Shaping a nanobody against a YchJ-like NTF2-like domain

The surface covered by this nanobody centres on a hydrophobic patch, rich in phenylalanine, where helices meet strands, with more polar loops around its rim. It belongs to a YchJ-like middle NTF2-like domain-containing protein from unclassified Planctomycetota. All structures and effects on binding described here were computed, not measured.

Target sequence: MNWPPNEECPCHSGTKYKRCCRPLHRGSAAETPAALMRSRFSAFACGLSRHVMDTTHPDGTAFEADRAAWERSIQTFSDGIEFAGLEILSSDIDGDEGHVSFRAMLLHAGKDASFTEHSRFLKEGGRWLYHSGTIE

Starting nanobody: QVQLQESGGGLVQPGGSLRLSCTASESIYSLMFMGWYRQISGKERELVARIGILNDTIDYSDSVKGRFTITRDNTKNTVYLQMNSLKRGDTAVYYCNAQRISLGEPQNIWGQGTQVTVSS

Modelled complex:
């Protein structure tokens, strides 16, 4: 999906897409774990499966070696879910490790599928990558 | 936390049938997948049947294809496993499994297991 650059970002930051997640979707490195997490949320919302895959740490359990199957599973998720809201609850950085707690407000067939996650991020080669998380 | 309640196990003769059910404590619409694994004594836990909630894909292990059928009732947050033509080799503890919707890390939930015994 090619989200309009002048519309509000699908990450629900209140900022235009072109000034929020679009640069990250186009290849810029996220400055913080929270910015990366927002960009992954909006990538799911826009069906940008490659961004999700390319920002997943290979040592995390979310990483899948079969890229074609992984891409299809992400696309199925993106197509089946309404990404209604996102709230960052906390974030911190300690060197090359970061953590973000967030509330994802999701709808599946009009039914509530929202969750809260505490996520771990690792910085490698100057770039933040999603490693793992725990749903509360 | 999502919890899974299993029922329907028991003792049956070869060639018989059983129906397992598994009810989630949370809306099935919060799940990616729901289904069953089994553990045959002395072996590792293995997939039996799984249904995708988002896309209705169904996966069966080769050993049960044509004999077992997984279905779901979204209004009851329940999946059913109809097990027909049971063989002694199907004797195992059957575990309900679900995966919660997430934006990265898979969140697997397991039931306590129900014994299925196929014996004359």

Residues are numbered sequentially along each chain, not by an antibody scheme. Swaps always name binder residues, and the partners they touch belong to the target. Initially, CDR1 lay against the target's His108 loop, CDR2 beside the Phe77 helix, and CDR3 across the aromatic patch.

The first variant was Tyr29→Phe + Leu103→Ile. Tyr29 had rested on target His108, Ala109 and Lys111, while Leu103 sat among Phe41, Phe44, Phe77, Phe102 and Phe115, its backbone hydrogen-bonded to Arg40. Predicted affinity decreased. Phe29 kept its partners, whereas Ile103 added Met37 and lost the Arg40 bond. The altered branching may have fitted less well, though neither swap was isolated.

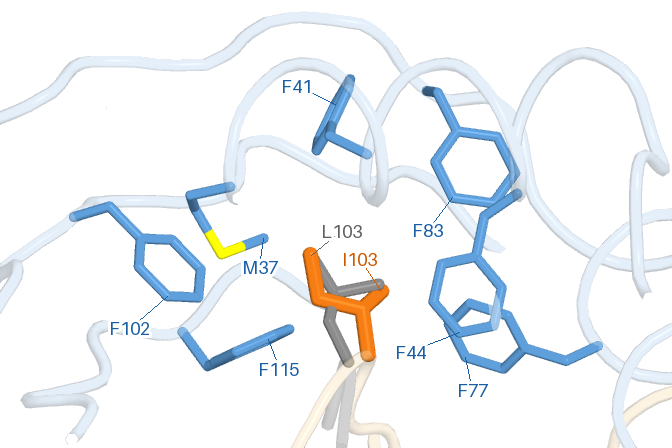
Leu103→Ile among target Met37, Phe41, Phe44 and Phe77, with the old side chain gray, the new one orange and target residues blue. Each close-up shows one of several predicted models, with close polar atoms joined by dashes; the text counts only contacts that most of the models share.

Ser30→Asp + Leu103→Met changed the same leucine and a serine that grazed target Asp112 and Ala113. This variant greatly underperformed the start in silico. The binder shifted, Asp30 had no stable partner, and Met103 retained only Phe102 of the aromatic patch. Poorer packing and repulsion from Asp112 are both plausible causes.

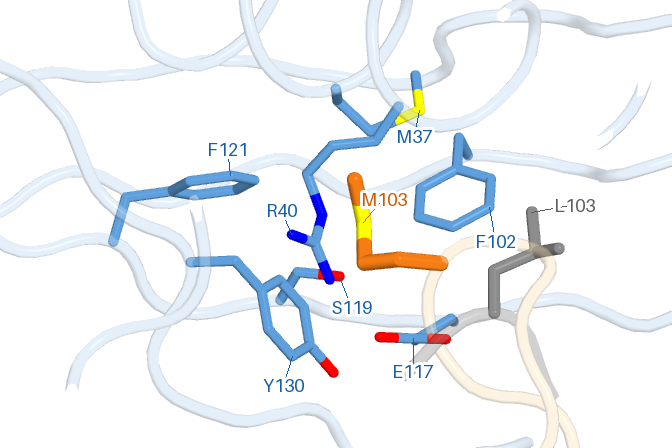
Leu103→Met with target Met37, Phe102 and Glu117.

Ser30→Ile replaced that lightly engaged serine alone. By the model, binding became more likely, making this the best design so far. Ile30 settled against target Ala113, probably adding a little hydrophobic burial at the rim.

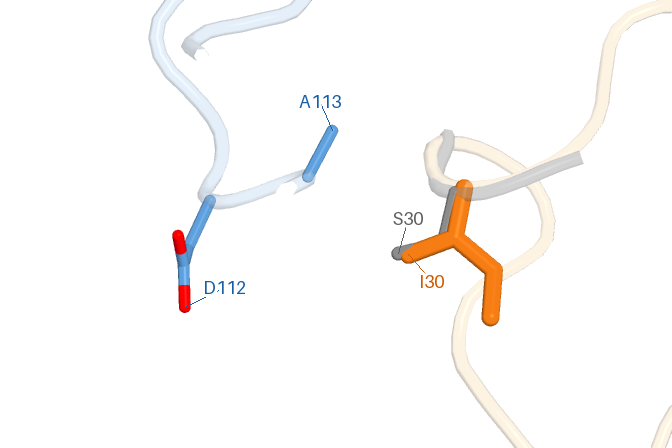
Ser30→Ile beside target Asp112 and Ala113.

On that background came Gly52→Asn + Ile53→Leu. Gly52 had lacked a lasting contact, and Ile53 had leaned on target His108. Predicted affinity increased, and both swaps were carried forward. Asn52 only brushed Thr76, but the Leu53 backbone hydrogen-bonded to His108, which binder Ile101 now also reached. Together the swaps may have seated the loops better around this histidine.

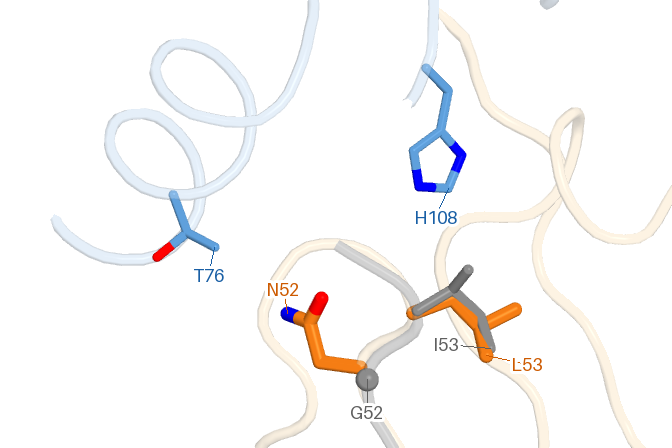
Gly52→Asn + Ile53→Leu with target Thr76 and His108.

Ser102→Thr altered a residue in glancing contact with target Phe77, Phe115 and Ile135. Predicted affinity was essentially unchanged, and the swap was set aside. Thr102 rested on Ile135, apparently too small a gain to matter alone.

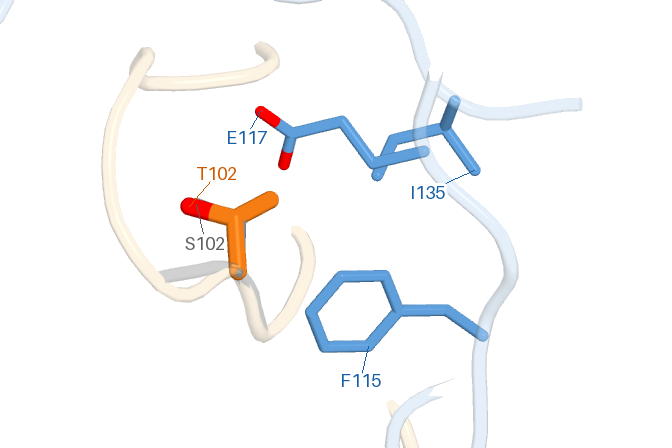
Ser102→Thr near target Phe115, Glu117 and Ile135.

Glu105→Pro removed a glutamate that hydrogen-bonded to target Thr61 and, through its backbone, Tyr130, while lying along Ser132 and Gly133. The variant roughly matched the best design so far in silico and was not kept. Proline nestled against Thr61, Ala62 and Tyr130, so packing or rigidity perhaps offset the lost bonds.

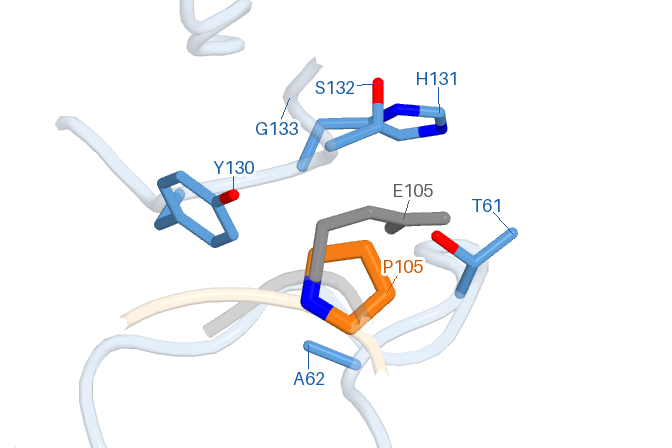
Glu105→Pro with target Thr61, Ala62 and Tyr130.

In Asn55→Leu + Gln107→Leu, the old residues had touched target Thr76 and Ile135, respectively. The model rated this variant less likely to bind. The leucines kept those partners, but binder Glu105 lost its backbone bond to Tyr130 and its contact with Ser132 and Gly133, suggesting an indirect cost.

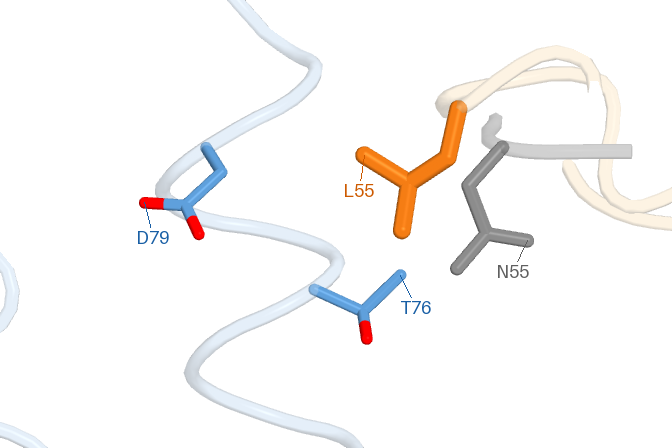
Asn55→Leu beside target Thr76 and Asp79.

Ser102→Asp + Gly104→Leu replaced the serine near target Phe115 and a glycine that skimmed Arg40, Phe44, Ala62 and Tyr130. Predicted affinity fell sharply. Asp102 lay close to the likewise negative target Glu117, and Leu104 pressed on Glu117 and Tyr130, while binder Glu105 and Pro106 lost contacts. Repulsion, crowding or both were probably responsible.

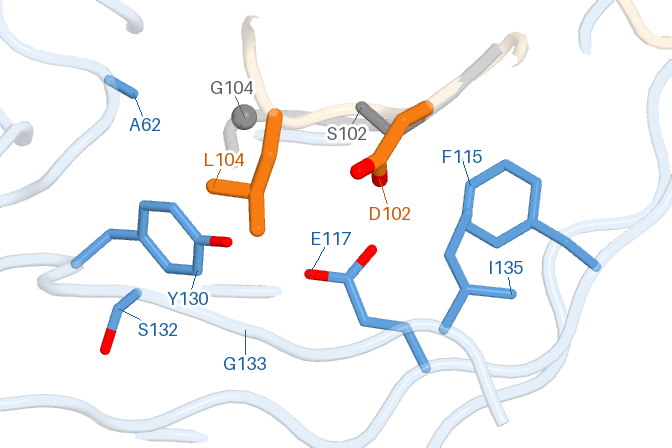
Ser102→Asp + Gly104→Leu with target Glu117, Tyr130 and Ile135.

Next came Leu31→Asn + Leu54→Ser. Leu31 had scarcely met target His108, whereas Leu54 lay against Phe77, Ile81 and His108. Binding became far less likely, by the model. Ser54 held no stable contact, Asn31 grazed Ile135, and the binder moved, loosening its Tyr29 from the rim. Leu54 may therefore have been a hydrophobic anchor.

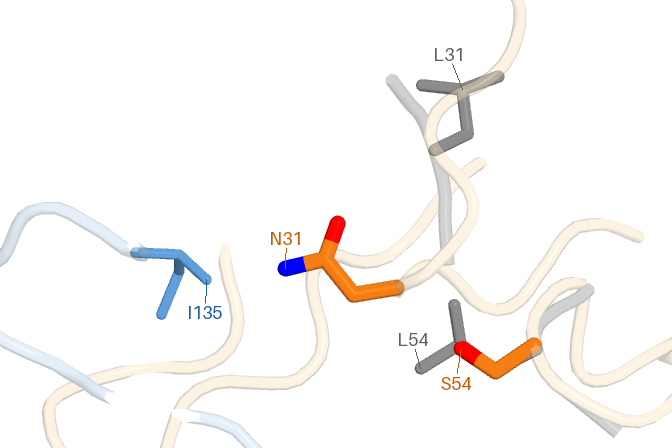
Leu31→Asn + Leu54→Ser with target Ile135, the old binder overlaid on the new pose.

Ile101→Thr + Gly104→Thr changed the glycine near target Tyr130 and an isoleucine touching Phe77, Ile81 and His108. The variant underperformed in silico by a wide margin. Thr101 kept only Phe77, and although Thr104 hydrogen-bonded to Glu117 and Tyr130, binder Glu105 lost contacts along the neighbouring strand. The new bonds apparently could not repay the lost packing.

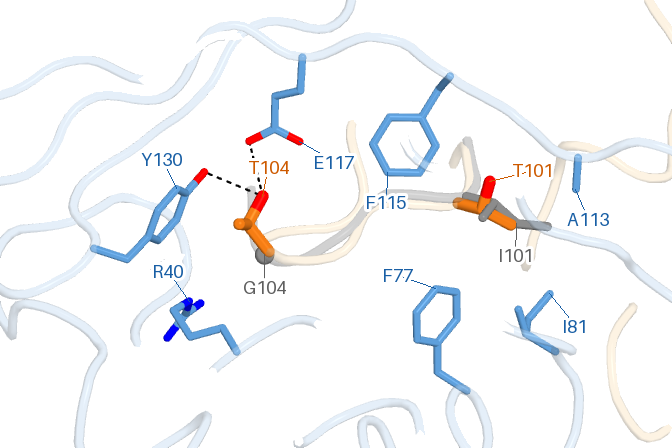
Ile101→Thr + Gly104→Thr with target Phe77, Ile81, Glu117 and Tyr130.

Ile30→Lys + Leu31→Met involved the edge, where Ile30 by now only brushed target Asp112 and Ala113, and Leu31 brushed His108. Predicted affinity held about level, so neither swap was retained. Lys30 formed a salt bridge with Asp112 and a hydrogen bond to the Ser114 backbone, while Met31 stayed marginal. Competition from water may have limited the value of these polar contacts.

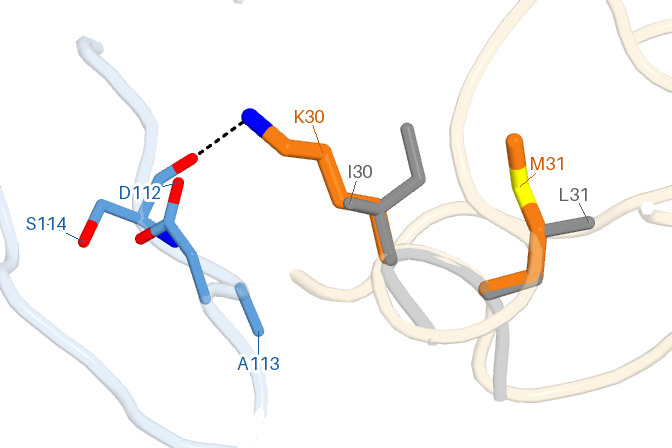
Ile30→Lys + Leu31→Met beside target Asp112, Ala113 and Ser114.

Tyr29→Thr + Pro106→Leu exchanged the tyrosine on the target's His108 loop and a proline resting on Ala62. A large decrease in predicted affinity followed. Thr29 kept the backbone bond to His108 and contact with Lys111 but no longer covered His108 and Ala109, and Leu106 hardly reached Thr61. Losing either ring could have contributed.

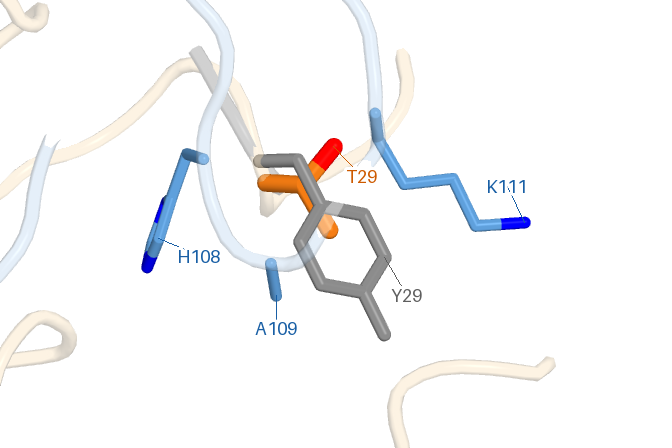
Tyr29→Thr with target His108, Ala109 and Lys111.

Leu53→Lys changed a residue whose backbone bonded to target His108. It underperformed the best design so far in silico. The bond survived, so the contacts do not explain the loss.

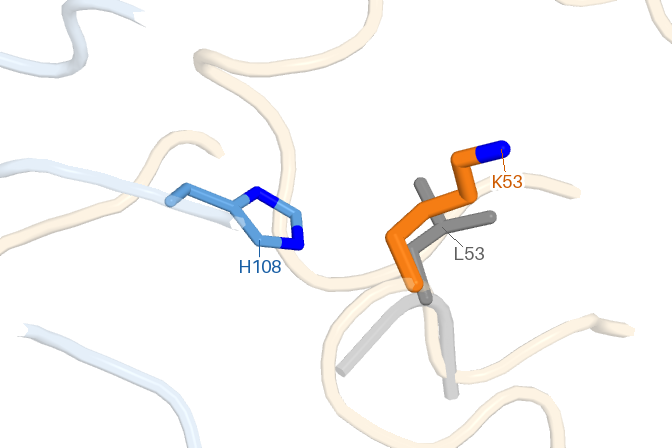
Leu53→Lys beside target His108.

Tyr29→Ser, on its own, removed the ring lying across target His108, Ala109 and Lys111. The model judged binding less likely. Ser29 preserved the backbone bond and the Lys111 contact, which suggests that the ring's value lay in covering His108 and Ala109.

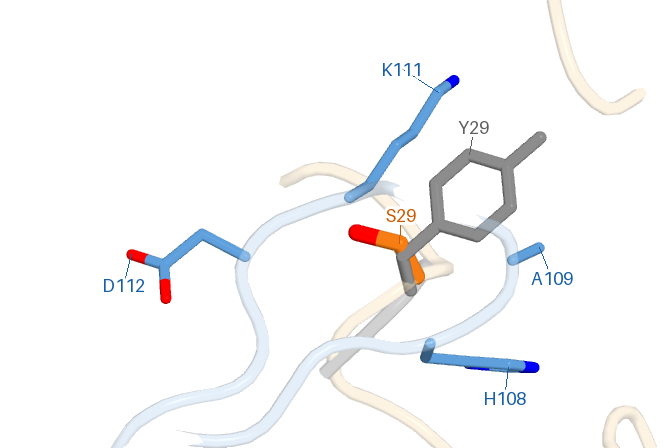
Tyr29→Ser with target His108, Ala109 and Lys111.

Ser102→Thr + Gln107→Val replaced the serine loosely adjoining target Phe115 and the glutamine on Ile135. The pair outperformed the best design so far in silico and was carried forward. Both new residues touched Ile135, and Thr102 also engaged Phe115. Binder Ile101 reached Ala113, while Glu105 bonded to the Gly133 backbone and traded its backbone bond to Tyr130 for a side-chain one. Since Thr102 alone had been neutral, valine probably made the difference, by itself or with threonine.

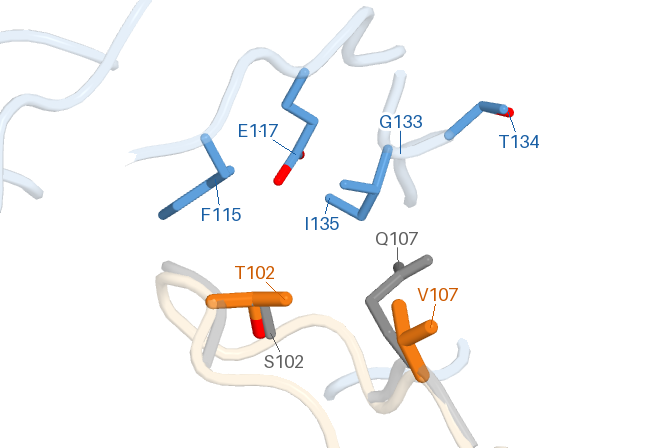
Ser102→Thr + Gln107→Val with target Phe115, Gly133 and Ile135.

Ile101→Tyr + Glu105→Asn altered the isoleucine touching target Phe77, Ile81, His108 and Ala113, and the glutamate bonded to Thr61, Tyr130 and Gly133. Predicted affinity dropped steeply. Tyr101 lost His108 and Ala113, and Asn105 held only Thr61 and Ala62. The ring may have been too bulky, or the asparagine too short.

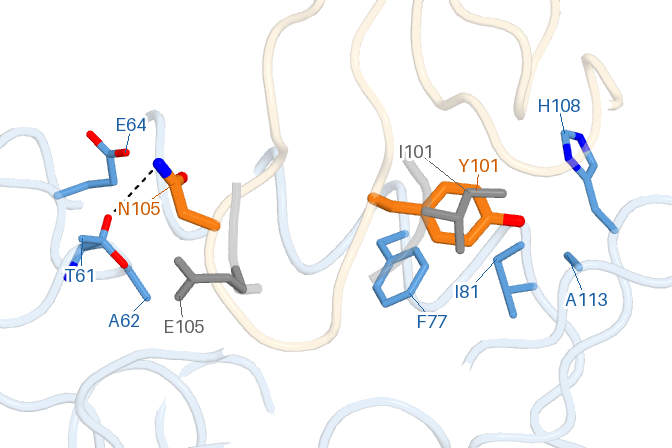
Ile101→Tyr + Glu105→Asn with target Thr61, Ala62, Phe77 and Ile81.

Leu103→Tyr changed only the leucine amid the target's phenylalanines. By the model, this variant was much less likely to bind. Tyr103 stayed in the patch but lost Phe77, and binder Glu105 lost its bond to Tyr130. A larger, polar-tipped side chain probably fitted this hydrophobic space poorly.

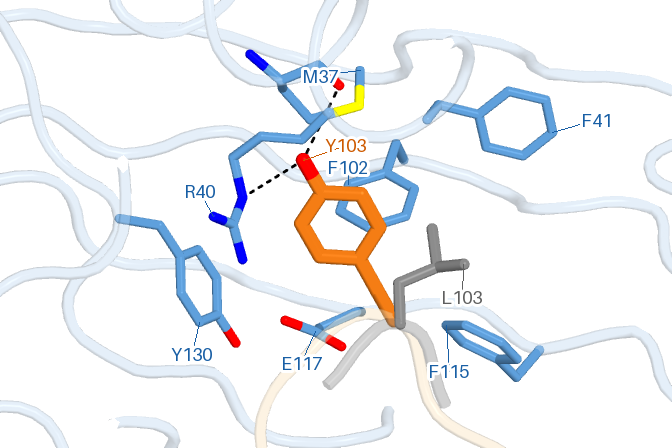
Leu103→Tyr among target Phe41, Phe102 and Phe115.

Thr102→Ile + Leu103→Ile replaced that leucine and the threonine on target Phe115 and Ile135. The variant underperformed in silico. Ile102 kept its partners, Ile103 exchanged Phe41 for Met37, and contacts shifted at binder Glu105 and Pro106. This again hinted at a preference for leucine's shape, without isolating it.

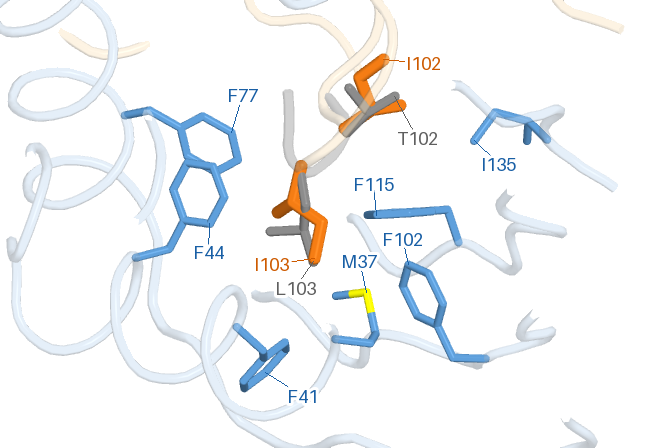
Thr102→Ile + Leu103→Ile with target Met37, Phe41, Phe115 and Ile135.

The best design overall carried Ser30→Ile + Gly52→Asn + Ile53→Leu + Ser102→Thr + Gln107→Val. It far outperformed the start in silico, and its interface was predicted with confidence.

Final nanobody: QVQLQESGGGLVQPGGSLRLSCTASESIYILMFMGWYRQISGKERELVARINLLNDTIDYSDSVKGRFTITRDNTKNTVYLQMNSLKRGDTAVYYCNAQRITLGEPVNIWGQGTQVTVSS

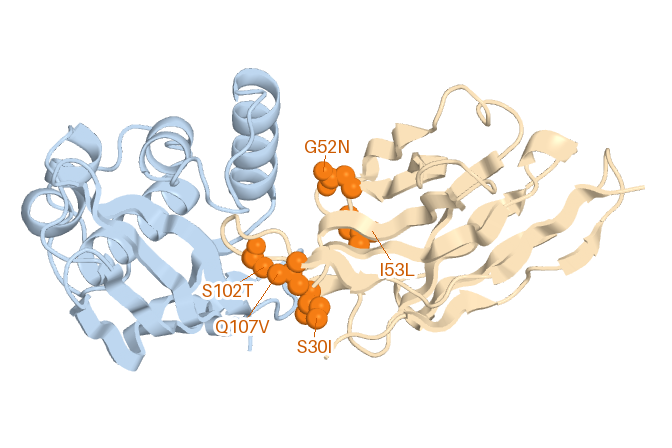
The final complex, with the target pale blue, the binder pale orange and side chains that differ from the start as orange spheres.

Against this target, the predictions favor an aliphatic core: binder Leu103 in the phenylalanine patch, with Leu54 and Ile101 against target Phe77, Ile81 and His108. At the rim they favor binder Tyr29 over the His108 loop, isoleucine over serine at position 30, and Asn52 paired with Leu53. Compact, β-branched Thr102 and Val107 together suited target Ile135. Binder Glu105 supplied hydrogen bonds, although proline was tolerated there in an earlier background.

The predictions disfavor a small residue at binder position 29, lysine at 53 and tyrosine at 103. Less certainly, because these swaps came in pairs, they also argue against a small polar residue at 54, negative charge at 102 near target Glu117, enlarging Gly104, and replacing Ile101 or Pro106. Overall, they favor preserving close hydrophobic fit over simply adding polar contacts.